# Fitting a nanobody to a mixed surface on a TetR family regulator

How does a binder cover greasy side chains when charged ones sit right beside them? That was the problem posed by this site on a TetR family transcriptional regulator from Thomasclavelia. Its helices offered isoleucines and a phenylalanine among lysines and a glutamate, while a nearby loop carried aspartates.

The target sequence was: MKGLIMNNIKTSKAENTKTNIIKALEQLSKDQNLDNIKIRDICTLANISVGTFYLYFKSKEEAILYIYQQCDEQFRNLKLTNDPLDNIYQILDTYYHMVDIDNINFDRTIYKCHLNHYDEYFFSEERPIFILLNQQIIDYTKKADCKDITWDILEFSRGRIYNACISFKELDNTWYKQQINKTISYLKHLNNAT

The starting nanobody was: EVQLVESGGGLVQPGGSLRLSCAASGFTFSPLSAIGWVRRAPGKGEELVAYISPVFGITDYADSVKGRFTISADISKNTAYLQMNSLRVEDTAVYYCAKAFLLDLDDPDHWGQGTLVTVSS

In silico complex, binder last:
């Protein structure tokens, strides 16, 4: 079962209902702004009651943010080495590839939700990317406490994604490497400045 | 040249095995990618054979191939795989790889060119 384990298959009734809600949201989002999508229409497509929707999500915004949060499972698959800088590259590579440049409107929707809805998860230091990145930055810089540097790197990275969302510029596959390289350069600058 | 590139097709005897690969060229998979295998047999329409959604850890298969085929993906290598075991004559088809967003292979972003699988004595 190693191939199936790599895919982190989760099969429960609750996950099936969440999956159907996500399918309905994705389908409705093709032709509508999230603001215009009604909970009732999501429930009709997902073949559930409105009461059932609210068992899983407090709002349609929370359902969209759930998709983003699930991407963090990719950090469980990283095979880190004893080279902190290479590990930081791998973490950033995984992070930037959470953006699907064919479907960047999803990332636009996430930022719109964050402007209107506090997402505690997004700012959590218990999030897998924060834990992994902070440890590797400690190992790279040899400093005892790197939380400020780690947040600087995460905020820099978020700013690059946000800029891509609002520029409406077509992106190609070189975009990922460009962002990773600029973020690594910023980390090296921060390390040397102290 | 943004496309999916399939490989691993060929001629095989009934009961044999093949491993198909689907590699992204000019773009990358993300954990938000759904990757699927669709086949078109002679004189028949398209059949979704298998798909994988890495972000949700979901795989699913057509009833006709369950227990014989296994889909997997290595996002870091921009490659998805279809392991086909216990092949039957009715598995003969052109196999296409498709990439879509999340779970919706009805609206793919990219298609492959197809690779021919022939199961024959």
């Amino acid at each position: 079962m190693k191939g199936l384990i790599m895919n982190n298959i989760k099969t429960s009734k609750a996950e099936n209902t969440k999956t159907n809600i996500i399918k309905a949201l994705e389908q409705l989002s093709k032709d509508q702004n999230l603001d215009n999508i009604k909970i009732r229409d999501i429930c009709t497509l997902a073949n559930i009651s409105v009461g059932t929707f609210y068992l899983y999500f407090k709002s349609k915004e929370e359902a969209i943010l759930y998709i983003y949060q699930q991407c963090d499972e990719q950090f469980r698959n990283l095979k880190l080495t004893n080279d902190p800088l290479d590990n930081i590259y791998q973490i950033l590579d995984t992070y930037y590839h959470m953006v699907d440049i064919d479907n960047i409107n999803f990332d636009r929707t996430i930022y719109k939700c964050h402007l209107n809805h506090y997402d505690e998860y997004f700012f959590s230091e218990e999030r897998p990317i924060f834990i992994l990145l902070n440890q590797q930055i400690i190992d790279y810089t040899k400093k005892a406490d790197c939380k400020d540097i780690t947040w600087d790197i995460l905020e820099f990275s978020r700013g690059r994604i946000y800029n891509a969302c609002i520029s409406f510029k077509e992106l190609d596959n070189t975009w990922y490497k460009q962002q990773i390289n600029k973020t690594i350069s910023y980390l090296k600058h921060l390390n040397n400045a102290t | 040249e943004v496309q999916l590139v399939e490989s691993g097709g060929g001629l095989v005897q009934p009961g044999g095995s093949l491993r198909l690969s689907c590699a992204a060229s000019g773009f990358t998979f993300s954990p938000l990618s759904a990757i699927g295998w669709v086949r078109r047999a002679p004189g028949k329409g398209e059949e979704l054979v298998a798909y994988i959604s890495p972000v949700f850890g979901i795989t699913d298969y057509a009833d006709s191939v369950k227990g014989r085929f296994t889909i997997s993906a290595d996002i870091s290598k921009n490659t998805a795989y279809l392991q086909m075991n216990s092949l039957r004559v009715e598995d003969t088809a052109v196999y296409y790889c498709a990439k879509a967003f999340l779970l919706d292979l009805d609206d793919p972003d990219h298609w492959g060119q197809g690779t021919l699988v022939t199961v024959s004595s």

Every structure and binding outcome here came from computation, with nothing measured. Numbering runs sequentially along each chain, without an antibody scheme.

In the starting model, the binder's CDR1 loop met target His97 and Cys71, CDR2 met target Ile22 and Gln70, and CDR3 stretched from target Lys30 to Asp102. A script chose the edits, and each mutant was compared with the baseline, the best design up to that point.

## Serine 30 to isoleucine, glycine 57 to threonine, aspartate 104 to tyrosine

So here was the deal with this mutant: it was predicted to bind far worse. Binder Ser30 had only grazed the target and Gly57 had no steady contact, but Asp104 had formed a salt bridge with target Lys30. The mutant could not be placed reliably, so its contacts were unknown and no single edit could be blamed.

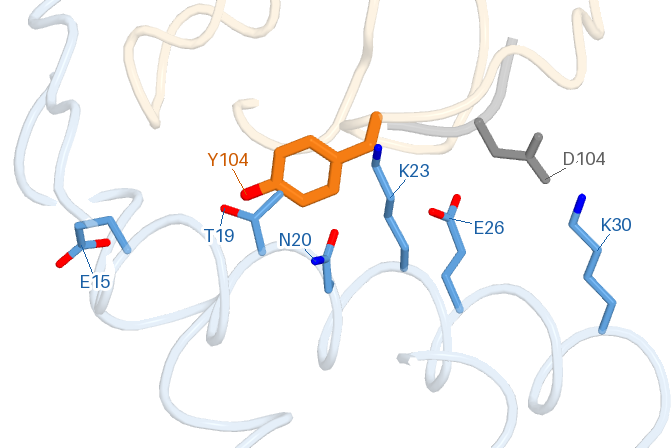
Aspartate 104 to tyrosine is laid onto the earlier pose, with the old side chain gray, the new one orange, and target residues including Glu26 and Lys30 blue. Each close-up shows one of several predicted models, with close polar atoms joined by dashes; the text counts only contacts that most of the models share.

## Leucine 102 to lysine, aspartate 107 to tryptophan, histidine 110 to lysine

These edits raised a flag: a large predicted affinity loss, with no dependable pose. Binder Leu102 had packed against target Glu26 and Ile67, Asp107 had paired with target Lys30, and His110 had hydrogen-bonded to target Asp102. Burying a charge and disturbing those polar links could both have hurt.

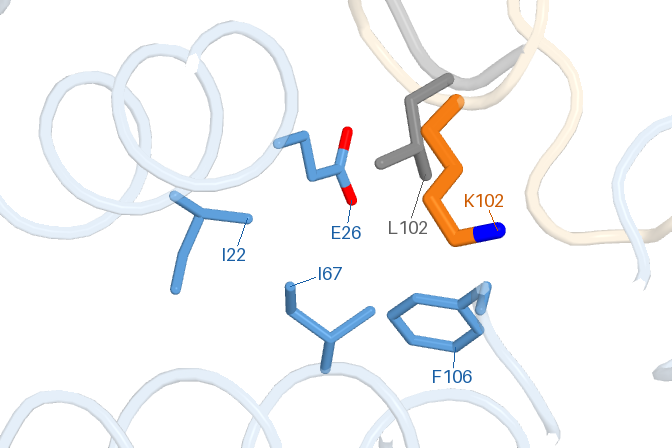
Leucine 102 to lysine is shown with target Ile22, Glu26, Ile67 and Phe106.

## Glycine 26 to leucine, leucine 32 to phenylalanine, phenylalanine 101 to serine

Regarding the target, this mutant was a far worse predicted binder than the baseline. Binder Leu32 and Phe101 had both leaned on target Phe106, while Gly26 was peripheral. No convincing complex emerged, perhaps because enlarging one side chain and shrinking its partner spoiled a hydrophobic cluster.

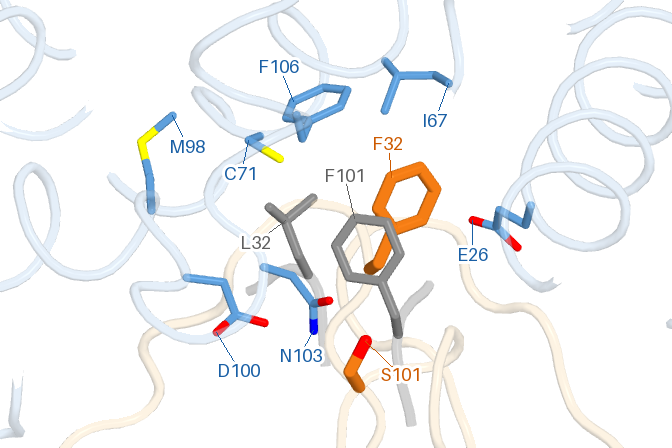
Leucine 32 to phenylalanine and phenylalanine 101 to serine appear with target Cys71, Asn103 and Phe106.

## Threonine 28 to tyrosine

With this edit, predicted binding deteriorated sharply relative to the baseline. Binder Thr28, in CDR1, had both packed against target His97 and hydrogen-bonded to it. Tyrosine keeps a hydroxyl but holds it much farther out, so it probably did not fit, although the pose was too uncertain to confirm that.

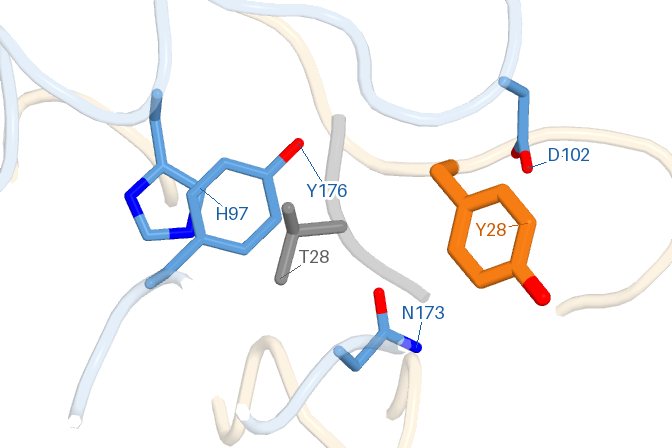
Threonine 28 to tyrosine is shown near target His97 and Asn173.

## Tyrosine 51 to phenylalanine, proline 54 to threonine, valine 55 to leucine

Here was the deal with this CDR2 mutant: it was predicted to bind better, and it replaced the starting design as the baseline. Binder Leu55 kept valine's packing against target Gln70 and Cys71. Phe51 traded a glancing touch on target Lys23 for packing against target Ile9, while Thr54 made no steady contact.

Elsewhere, binder Leu103 gained packing with target Ile22 and a backbone hydrogen bond to target Glu26, Trp111 reached target Met1, and Phe56 left target Ile67. The benefit may have come from this wider resettling.

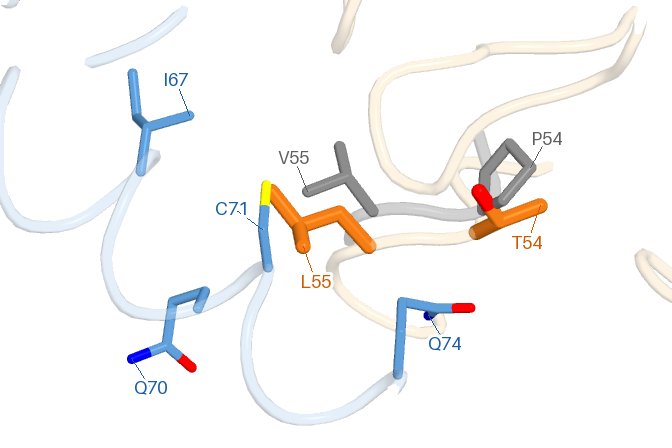
Valine 55 to leucine and proline 54 to threonine appear with target Gln70, Cys71 and Gln74.

## Aspartate 104 to asparagine

The flag on this edit was a predicted affinity gain, and it was carried forward. Binder Asp104, in CDR3, had paired with target Lys30 at the price of sitting near the negative target Glu26. Asparagine gave up the salt bridge, hydrogen-bonded to that glutamate through side chain and backbone, and packed against it and target Lys23. Binder Phe56 also picked up target Thr19.

Asparagine is about the size of aspartate, but it is neutral and donates hydrogen bonds. Turning repulsion into bonding apparently outweighed the lost ion pair.

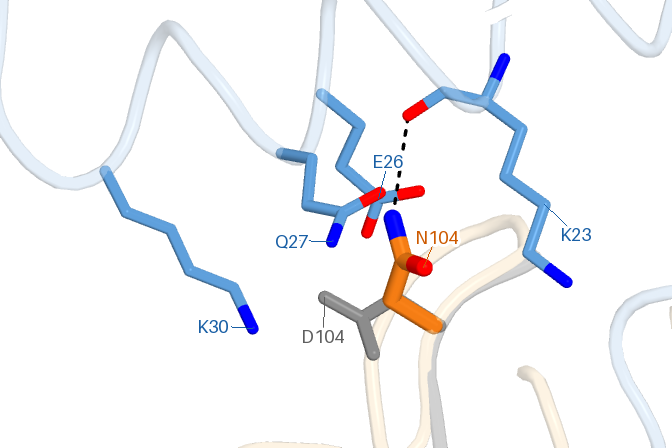
Aspartate 104 to asparagine is shown with target Lys23, Glu26, Gln27 and Lys30.

## Lysine 99 to asparagine, phenylalanine 101 to asparagine, aspartate 109 to alanine

Against the target, this mutant was computed to be a far worse binder, with no trustworthy pose. Binder Lys99 had formed salt bridges with target Asp100 and Asp102, Phe101 had packed alongside, and Asp109 had hydrogen-bonded to target Asn103. Together the edits probably dismantled the hold on this acidic loop.

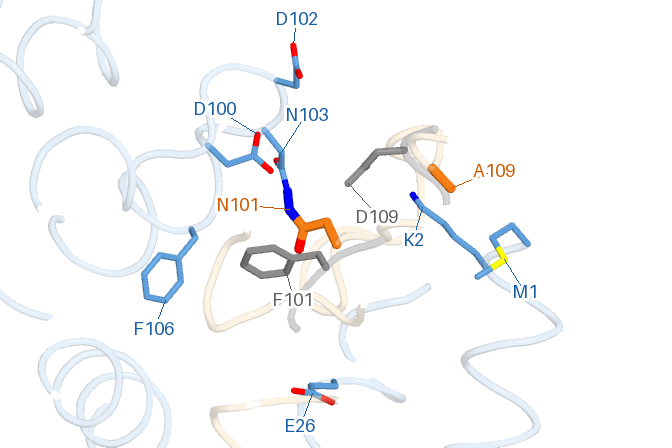
Phenylalanine 101 to asparagine and aspartate 109 to alanine appear with target Asp100, Asp102 and Asn103.

## Serine 30 to glycine, leucine 32 to valine, leucine 55 to asparagine

For this mutant, modelled binding fell far below the baseline. Binder Ser30 had been marginal, but Leu32 and Leu55 had both covered target Cys71. Shortening one and making the other polar plausibly uncovered that patch, though the new arrangement was unresolved.

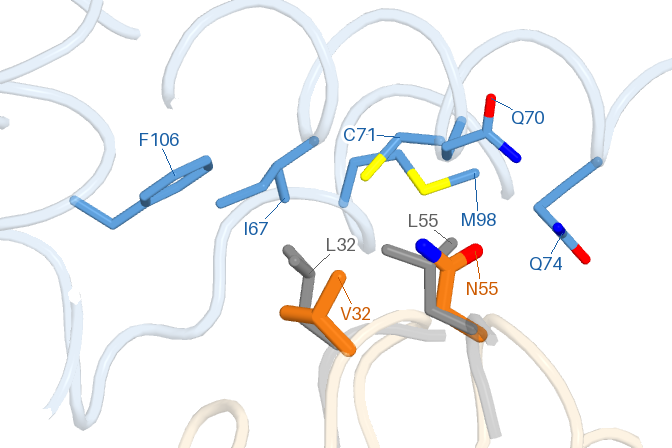
Leucine 55 to asparagine and leucine 32 to valine are laid onto the earlier pose near target Cys71 and Phe106.

## Leucine 55 to tryptophan, leucine 102 to arginine, aspartate 109 to asparagine

The story here was much weaker predicted binding, without a settled pose. Neutralizing binder Asp109 might have eased repulsion from target Asp100 and Asp102. Any such benefit was hidden, since the mutant also replaced leucines with a bulky ring by target Cys71 and a charge by target Ile67.

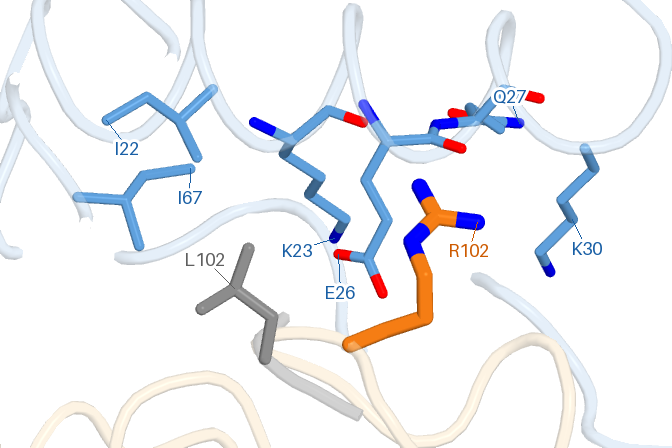
Leucine 102 to arginine is laid onto the earlier pose near target Glu26 and Ile67.

## Phenylalanine 51 to valine, leucine 102 to asparagine, asparagine 104 to glutamate

This mutant drew a flag for a large computed affinity loss. Binder Phe51 and Leu102 had rested on target Ile9 and Ile67, respectively, and Asn104 had bonded to target Glu26. No reliable pose remained; reduced hydrophobic contact and renewed repulsion were both plausible causes.

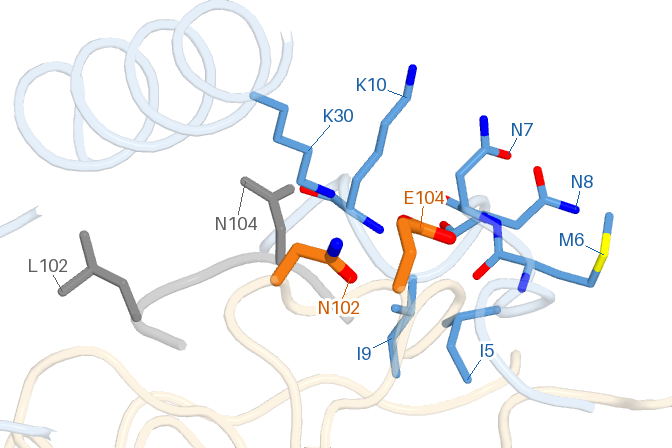
Asparagine 104 to glutamate and leucine 102 to asparagine are laid onto the earlier pose, with target Ile5, Ile9 and Lys30.

## Leucine 55 to valine, phenylalanine 56 to tyrosine, leucine 103 to phenylalanine

Regarding the target, this mutant was a far worse predicted binder, though it retained a pose. Binder Val55 lost target Gln74. Tyr56 moved from target Thr19 and Ile22 to target Gln70, and Phe103 left that same pair while keeping target Lys23 and its backbone bond to target Glu26.

Binder Pro31 gained target Cys71, but Asn104 and the framework lost packing. These conservative-looking edits seemed to loosen the fit around target Ile22.

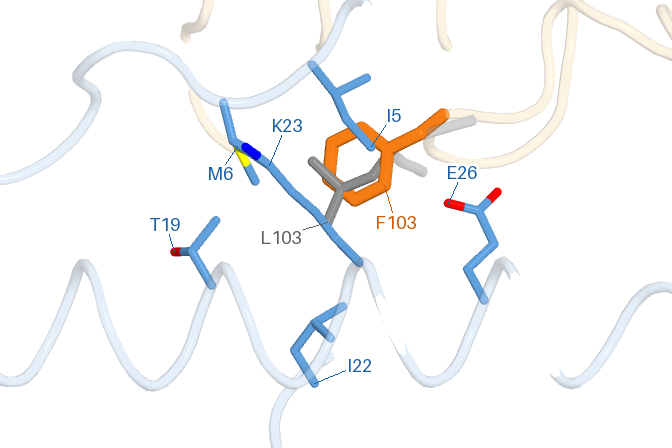
Leucine 103 to phenylalanine is shown with target Thr19, Ile22, Lys23 and Glu26.

## Aspartate 106 to proline

With this edit alone, predicted binding deteriorated steeply, and the binder's placement became uncertain. Binder Asp106 had only brushed the target, including its Gln27 and Lys30, so contacts did not explain the loss. Proline restricts the backbone and may have distorted CDR3.

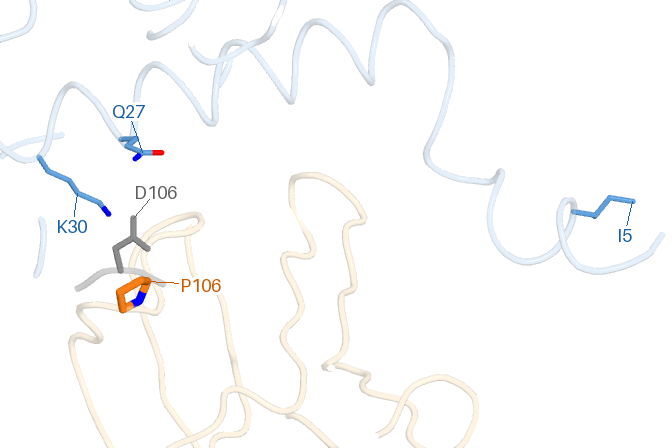
Aspartate 106 to proline is shown with target Ile5, Gln27 and Lys30.

## Glycine 26 to aspartate

The deal with this mutant was that it was predicted to bind worse. Binder Gly26 had skimmed target Asn173, and aspartate gained a backbone hydrogen bond to it. Meanwhile, binder Phe56 lost target Thr19. That loss may have contributed; in any case, a new hydrogen bond did not guarantee improvement.

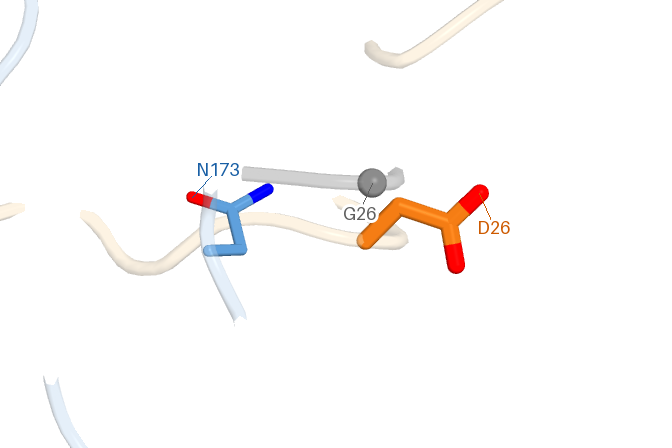
Glycine 26 to aspartate is shown beside target Asn173.

## Proline 31 to histidine, phenylalanine 101 to serine, aspartate 106 to tyrosine

The flag here was a large expected affinity loss, with no credible complex. Binder Pro31 had packed against target Gln74, and Phe101 against target Asp100, Asn103 and Phe106, while Asp106 had made only faint contact. Losing the phenylalanine ring was again a suspect, but it was not tested alone.

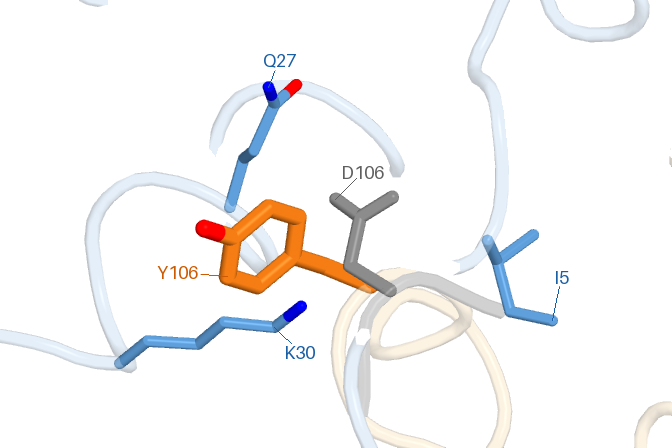
Aspartate 106 to tyrosine is laid onto the earlier pose near target Ile5, Gln27 and Lys30.

## Leucine 102 to valine, asparagine 104 to aspartate, aspartate 106 to serine

Toward the target, this mutant was modelled as a far worse binder than the baseline. Its contacts could not be established. Valine may have fallen short of target Ile67, and aspartate restored the charge previously disfavored beside target Glu26. The serine's share was unclear.

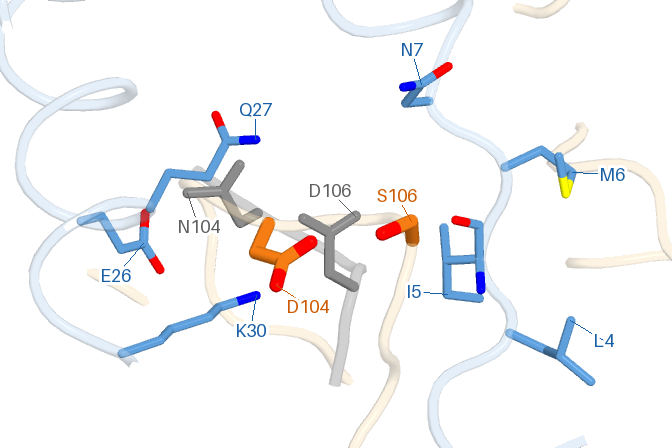
Asparagine 104 to aspartate and aspartate 106 to serine are laid onto the earlier pose near target Glu26 and Lys30.

## Threonine 28 to glutamate, phenylalanine 101 to tyrosine, aspartate 106 to leucine

Relative to the baseline, predicted binding deteriorated greatly, leaving no clear pose. The edits replaced the binder's partner for target His97, added a hydroxyl to the ring against target Phe106, and made a lightly contacting position greasy. Any of them could have contributed.

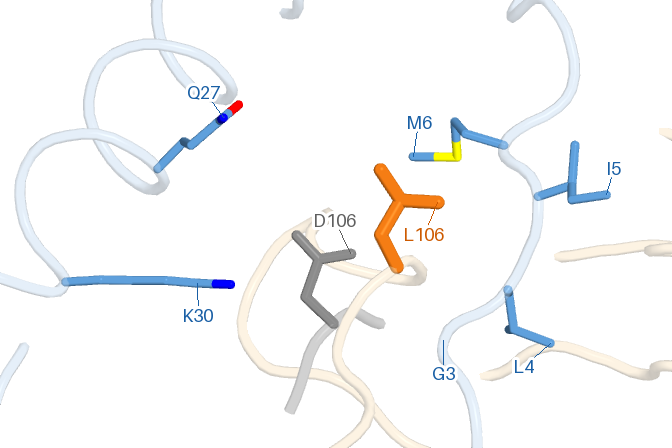
Aspartate 106 to leucine is shown with target Ile5, Gln27 and Lys30.

## Alanine 100 to glycine, asparagine 104 to threonine, aspartate 107 to serine

So here was the deal with this CDR3 mutant: it was predicted to bind better, and it became the baseline. Binder Thr104 kept packing and a hydrogen bond with target Glu26, but lost asparagine's backbone bond and its packing against target Lys23. Binder position 100 still had no steady contact, and position 107 still only grazed target Lys30.

Binder Glu46, Leu48 and Phe51 also let go of target Met1, Ile5 and Ile9, respectively, suggesting those contacts were dispensable. The contacts did not explain the gain.

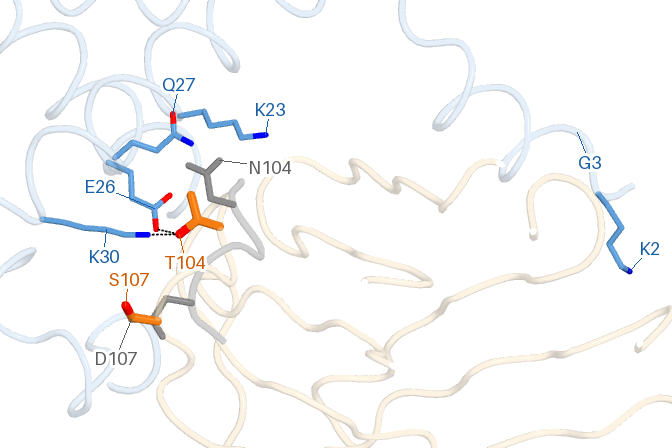
Asparagine 104 to threonine and aspartate 107 to serine appear with target Lys23, Glu26 and Lys30.

## Leucine 102 to asparagine, leucine 103 to aspartate, threonine 104 to aspartate

These edits were flagged for a large predicted affinity loss and were not kept. The binder's leucines had covered target Ile67 and Ile22, while Leu103 and Thr104 had hydrogen-bonded to target Glu26. No dependable pose emerged, plausibly because the edits removed hydrophobic surface and brought acids toward that glutamate.

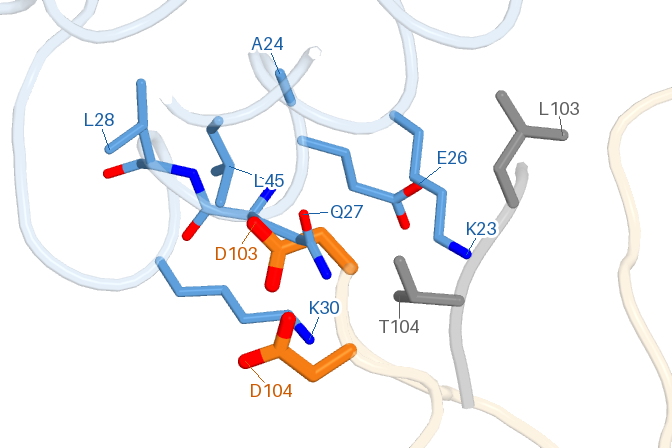
Leucine 103 to aspartate and threonine 104 to aspartate are laid onto the earlier pose near target Lys23, Glu26 and Lys30.

## The edits carried forward

The best design combined tyrosine 51 to phenylalanine, proline 54 to threonine, valine 55 to leucine, alanine 100 to glycine, aspartate 104 to threonine by way of asparagine, and aspartate 107 to serine. It was predicted to bind far better than the start, through a confidently modelled interface.

Its sequence was: EVQLVESGGGLVQPGGSLRLSCAASGFTFSPLSAIGWVRRAPGKGEELVAFISTLFGITDYADSVKGRFTISADISKNTAYLQMNSLRVEDTAVYYCAKGFLLTLDSPDHWGQGTLVTVSS

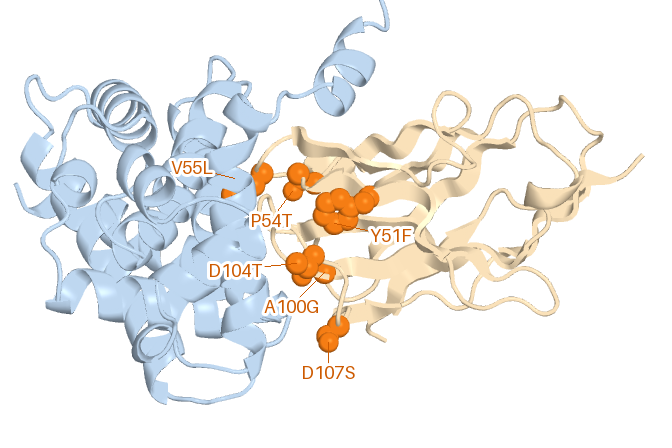
The whole final complex shows the target in pale blue, the binder in pale orange, and side chains changed from the start as orange spheres.

## What this target asked of a binder

The predictions favored hydrophobic side chains over the helices: binder Leu32 and Leu55 around target Cys71, Phe56 and Leu103 on target Ile22, Leu102 on target Ile67, and Phe101 on target Phe106. These positions were only edited in combinations, so their individual preferences remained inferences.

Around that core, the favored design kept binder Thr28 on target His97, Lys99 paired with target Asp100 and Asp102, Asp109 and His110 hydrogen-bonded to that same loop, and Asp106 paired with target Lys30. The clearest preference was at binder position 104, for a small, neutral hydrogen-bond donor facing target Glu26.

The predictions disfavored an acid there, tyrosine at binder position 28, aspartate at 26 and proline at 106, along with combinations that put polar or charged side chains into the hydrophobic core.